# Mutational analysis of a minibinder against a LysR family regulator

The target was a LysR family transcriptional regulator from *Finegoldia magna*.

Target sequence: MDLEKFRGEQMDISKLESFLVLADCKSFTKTAELRYLSQPAISKHIDSLEQELGVFLFDRNGKTVSLTIQGRHFIKYAESIVKIYQKSQELIRQI

Starting binder: DRREIRYIRRLAAYIFRRFLRNMAYDYDYDYDYGYGYYDYDDYEDDAAEAIIVEVLRLIRQQFGGGDPQRIFLRFLKAFIKAALRQHS

Folding the sequences together gives this model.
Amino acid sequence: MDLEKFRGEQMDISKLESFLVLADCKSFTKTAELRYLSQPAISKHIDSLEQELGVFLFDRNGKTVSLTIQGRHFIKYAESIVKIYQKSQELIRQI
Amino acid sequence: DRREIRYIRRLAAYIFRRFLRNMAYDYDYDYDYGYGYYDYDDYEDDAAEAIIVEVLRLIRQQFGGGDPQRIFLRFLKAFIKAALRQHS
């Protein structure tokens, strides 16, 4: 099994968390502060998600940050995935 | 085996839809302060949890000792990618 592949997957949950905070506060600066990460790291998380999903989640055409239609739909999907992942951490011990 | 992978994918989709529905209910537009916390669930969905355990076991069996949680996440993400494109 490729360990490098699994390292990238570890950051997927962190990327989803960055997305959810950014979707709520609509500020890369505030998201970076809340997540205890740099602004470039938050930007990289969002870019990576958008590349992996093949859609844009945010519209950055002006000074402000806003969700695309796909970004608005992704909120509940991201929340569900994070919750399922948290539950799987509790349940993995049974196998 | 491709049949086993398709089965895992179907179970992952079921789990996702189940949590999506439960999340919407817990999250919901019911502005009763007695039920206002968004992530709390007094009783777990035991059927969904049993299926998560089964999926993790199947992934471990099929993919030979990799981290089943991370592989599961990949199945979930693939499903979401398809679902998001339905809205364009």

All structures and binding effects described here were predicted by computation, not measured.

## 1. V53Q/L73Q

In the starting binder, the first parent, V53 (helix 2) touched target L91 and L73 (helix 3) touched target I13. V53Q/L73Q was predicted to impair binding severely and was discarded. No reliable pose emerged, perhaps because polar amides were poor partners for these aliphatic target residues.

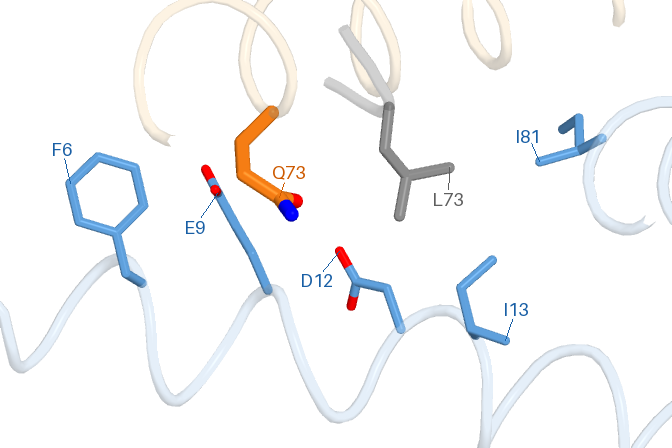
L73Q overlaid on the parent's pose near target D12, I13 and I81, with the old side chain gray, the new one orange and target residues blue. Throughout, dashed lines are the polar contacts of just the one model drawn; only those that persist from model to model count as bonds in the text.

## 2. F19E/K77F

Binder F19 (helix 1) lay against target K83 and I84, while K77 (helix 3) formed salt bridges with target D12 and E52. F19E/K77F was predicted to improve binding and became the parent. E19 kept the old contacts, reached target S80 and formed a salt bridge with K83. F77 settled among target M11, L49, E52, L53 and F74. Either the new charge pair or the burial of a ring in this largely nonpolar pocket could have outweighed the lost salt bridges.

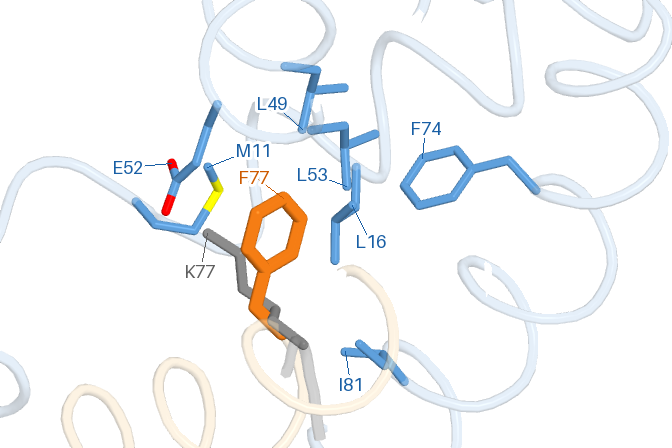
K77F among target M11, L49, E52, L53 and F74.

## 3. Y27H/L56K

Binder Y27 (helix 1) touched target K76 and hydrogen-bonded to E79; L56 (helix 2) rested on target S88 and I92. Y27H/L56K was far less likely to bind, by the model, and was dropped. It had no dependable pose. A charge against target I92 was a plausible cause, although the histidine could not be excluded.

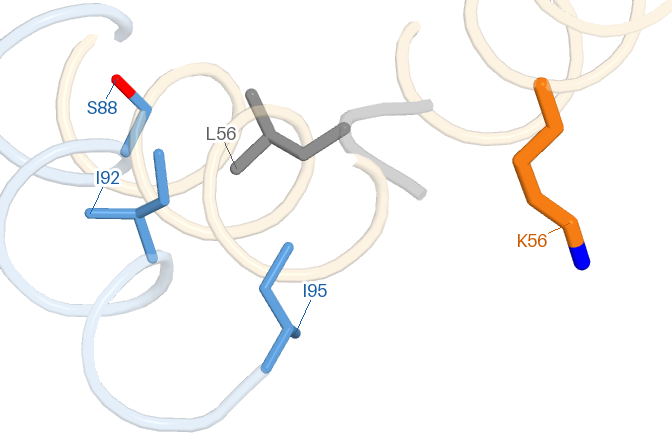
L56K overlaid on the parent's pose beside target S88, I92 and I95.

## 4. Y27D/F75T

Y27D/F75T replaced the same binder tyrosine, along with the helix 3 ring touching target F6. The predicted effect was neutral, and the parent was retained. D27 only grazed target K76, and T75 made no lasting contact. Both rings therefore seemed dispensable, which pointed toward L56K as the problem in the previous mutant.

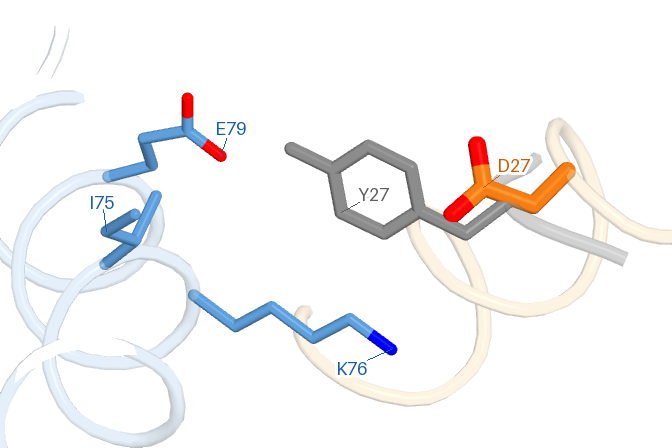
Y27D near target K76 and E79.

## 5. R70E/I80A

On binder helix 3, R70 brushed target E9 and M11, and I80 contacted target F74, Y77 and I81. R70E/I80A was predicted to stabilize the complex and was carried forward. E70 had no persistent partner, and A80 retained only target Y77. The reduced contacts did not explain the gain, though a smaller residue at 80 may have let the helix sit more comfortably.

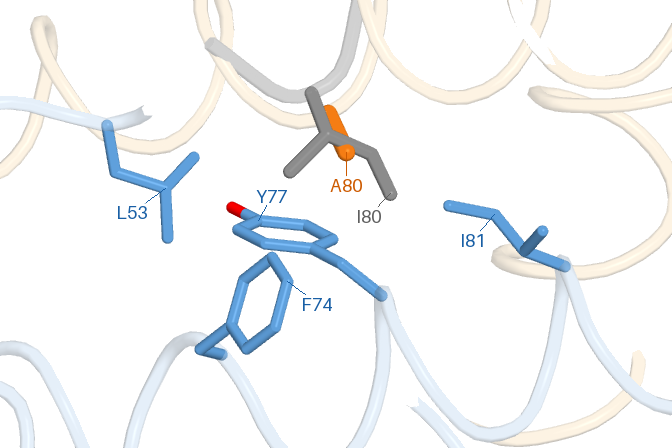
I80A facing target F74, Y77 and I81.

## 6. F16P/R60Q

Binder F16 (helix 1) contacted target Y77, S80 and I81, and R60 (helix 2) lay against target I95. F16P/R60Q was far inferior by the score and was not kept. P16 retained only target Y77, Q60 scarcely reached I95, and nearby binder E19 and L20 also lost contacts. Proline lacks a backbone NH and may have distorted helix 1, although its effect was not isolated.

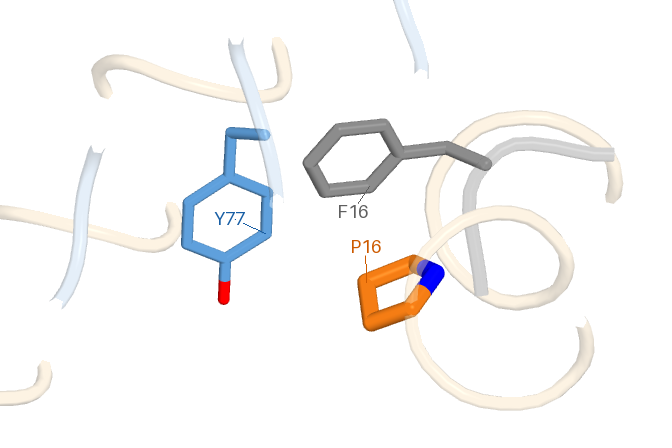
F16P beside target Y77, with the parent overlaid on the mutant's pose.

## 7. F75M/L76W

On binder helix 3, F75 touched target M1 and F6, and L76 touched target I81 and I84. The predicted effect of F75M/L76W was strongly negative, so the parent stood. M75 met target L3 and F6, while W76 added S80 to the leucine's partners. Meanwhile, binder I15 lost target I84, and F16 lost S80 and I81. Since position 75 had tolerated threonine, the likelier cause was the bulky indole crowding helix 1 away.

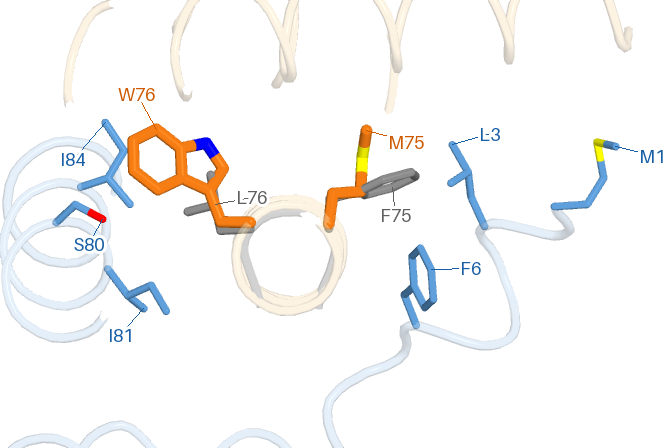
F75M/L76W with target L3, F6, S80, I81 and I84.

## 8. I5Y/E49A

Binder I5 (helix 1) lightly touched target M1; E49 (helix 2) contacted target L91 and formed a salt bridge with K87. I5Y/E49A was predicted to leave binding about unchanged and was not adopted. Y5 reached target M1 and L3, whereas A49 kept only L91. Either the salt bridge contributed little or the tyrosine offset its loss.

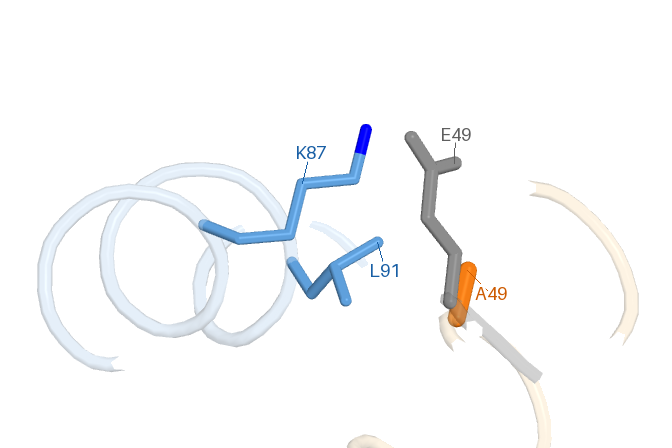
E49A next to target K87 and L91.

## 9. I15V/F16Y

On binder helix 1, I15 rested against target I84, and F16 against Y77, S80 and I81. I15V/F16Y was predicted to destabilize the complex greatly and was set aside. V15 lost stable contact, and Y16 merely skimmed target I84. The added hydroxyl may have been hard to accommodate in the phenylalanine's site, though the shorter valine could also have contributed.

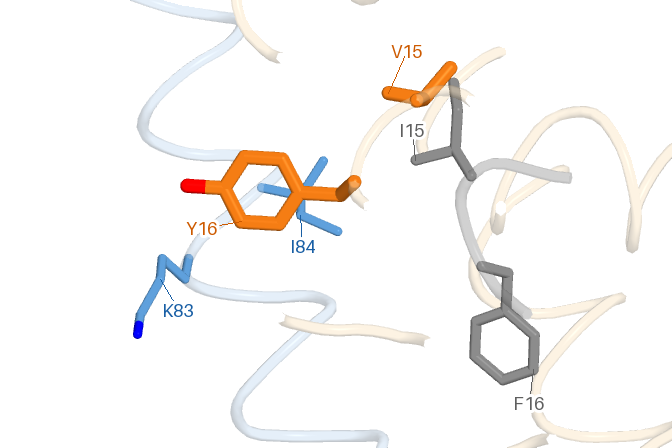
I15V/F16Y near target K83 and I84, with the parent overlaid on the mutant's pose.

## 10. L56W/K81W

Binder L56 contacted target S88 and I92, while K81 (helix 3) touched target L53 and hydrogen-bonded to the E52 backbone. By the model, L56W/K81W was much less likely to bind, and the parent remained. No trustworthy pose was found. Either indole may have been too large; together with L56K, the result suggested that position 56 needed a moderately sized hydrophobic residue.

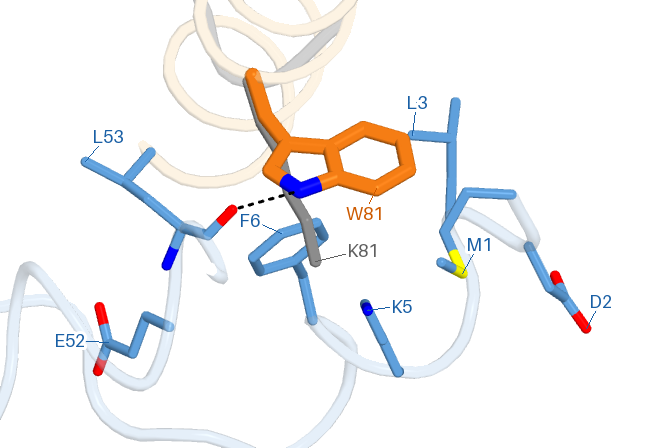
K81W near target F6, E52 and L53.

## 11. L73N/L84M

On binder helix 3, L73 touched target M11, D12, I13 and Y85, and L84 touched target L53, Q70, H73, F74 and Y77. L73N/L84M was predicted to impair binding greatly and was discarded. N73 kept only target Y85, whereas M84 lost just L53. As with L73Q, an amide probably suited this mostly hydrophobic site poorly, although neither was tested alone.

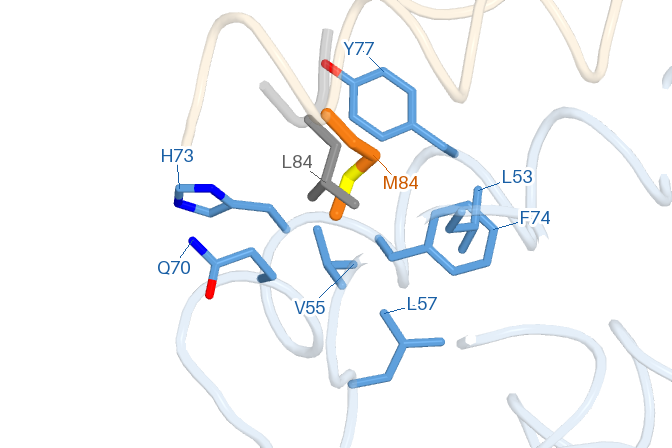
L84M among target L53, Q70, H73, F74 and Y77.

## 12. F75P/F77M

Binder F75 lay against target M1 and F6, and F77 occupied the pocket of target M11, L49, E52 and L53. F75P/F77M proved far inferior by the score and was dropped. Its placement on the target was uncertain. Proline may have disrupted helix 3, or flexible methionine may have filled the pocket less well than a ring.

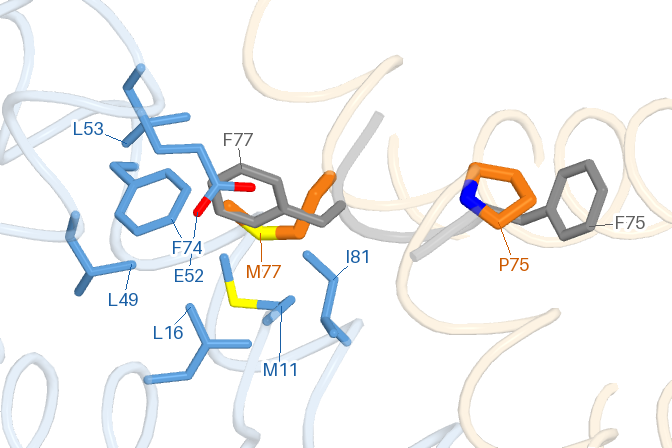
F75P/F77M with target M11, L49, E52 and L53.

## 13. Q69F/A83G

On binder helix 3, Q69 touched target Y85, Q89 and I92 and hydrogen-bonded to S88; A83 touched target Y77. The predicted effect of Q69F/A83G was negative, leaving the parent in place. F69 met the same residues without the hydrogen bond, and G83 hardly reached target Y77. Glycine removed a contacting methyl group and tends to weaken helices, which might account for the decline.

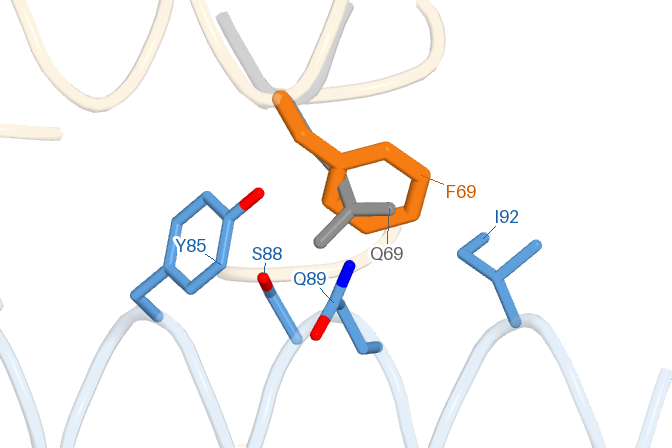
Q69F beside target Y85, S88, Q89 and I92.

## 14. R60Y/A80V

Binder R60 contacted target I95, and A80 contacted target Y77. R60Y/A80V was predicted to destabilize the complex markedly and was not kept. Y60 had no consistent partner, while V80 regained target F74 and I81, as the original isoleucine had touched. Both β-branched residues may have fitted too tightly at 80, but losing the arginine was another possible cause.

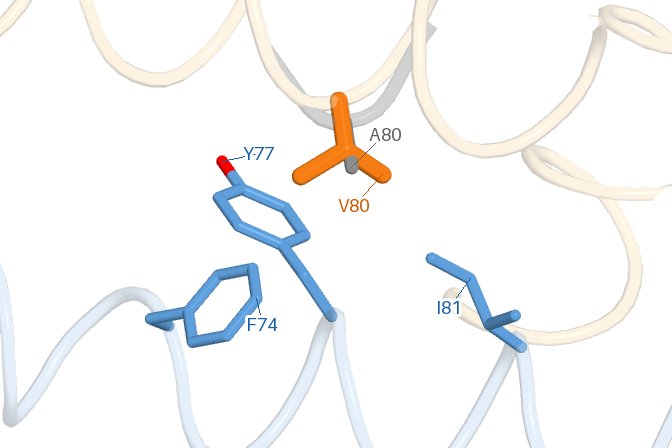
A80V facing target F74, Y77 and I81.

## 15. L20Y/Q69P

Binder L20 (helix 1) contacted target K76 and Y77; Q69 touched target Y85, Q89 and I92 and hydrogen-bonded to S88. L20Y/Q69P was more likely to bind, by the model, and became the parent. Y20 kept the leucine's partners, and P69 lay against the glutamine's without the hydrogen bond. Binder E70 gained a hydrogen bond to target Y85, and L56 reached target L91. Proline is well tolerated at the start of a helix and may have steadied this end of helix 3.

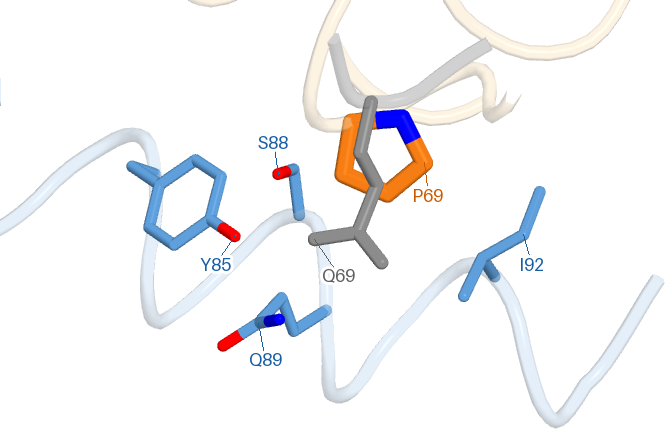
Q69P beside target Y85, S88, Q89 and I92.

## 16. I15A/F16L

Binder I15 touched target I84, and F16 now touched target Y77 and I81. I15A/F16L was level with the parent by the score and did not replace it. A15 had little contact with target I84, but L16 spanned Y77, S80, I81 and I84. Leucine apparently supplied enough nonpolar surface, and the tolerance of alanine suggested that F16Y, more than I15V, had caused the earlier loss.

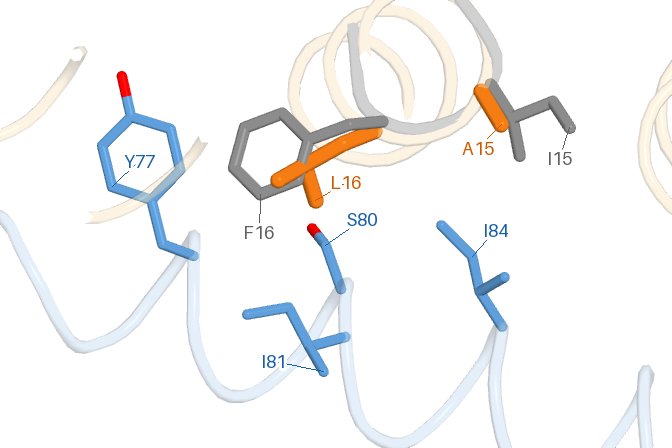
I15A/F16L against target Y77, S80, I81 and I84.

## 17. Y20L/A48E

Binder Y20 lay against target K76 and Y77, whereas A48 (helix 2) had no regular partner. Y20L/A48E had no appreciable predicted effect, and the parent was retained. L20 kept the same contacts, and E48 only brushed target I84. This near-reversion suggested that Q69P had supplied the earlier gain, unless A48E masked a loss.

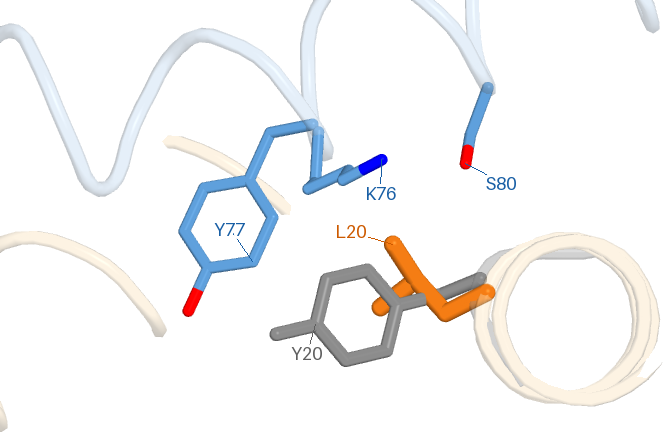
Y20L near target K76, Y77 and S80.

## The resulting design and the target's preferences

The best design was mutant 15, carrying F19E/L20Y/Q69P/R70E/K77F/I80A. It was far superior to the starting binder by the score, with a confidently predicted interface.

Final binder: DRREIRYIRRLAAYIFRREYRNMAYDYDYDYDYGYGYYDYDDYEDDAAEAIIVEVLRLIRQQFGGGDPPEIFLRFLFAFAKAALRQHS

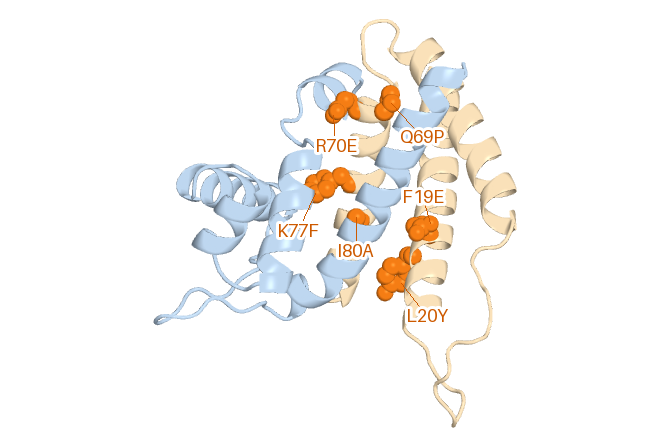
The final complex, with the target pale blue, the binder pale orange and side chains that differ from the start as orange spheres.

The predictions favored a mainly hydrophobic interface with closely matched side-chain sizes, although paired mutations left individual contributions uncertain. On binder helix 3, they favored leucine at 73 against target M11, I13 and Y85, at 76 against I81 and I84, and at 84 against L53, F74 and Y77. Phenylalanine suited 77 in the target's M11/L49/L53 pocket, alanine suited 80 and 83 near target Y77, and proline suited 69 at the helix start.

On helix 1, the model accepted phenylalanine or leucine at 16, leucine or tyrosine at 20, and glutamate at 19 opposite target K83. On helix 2, it favored keeping V53, L56 and R60 along target L91, I92 and I95. Binder positions 15, 27 and 49 appeared more permissive.

The predictions argued against polar residues at binder 53, 56 and 73, tryptophan at 56, 76 and 81, tyrosine at 16, and proline or glycine within the contacting helices.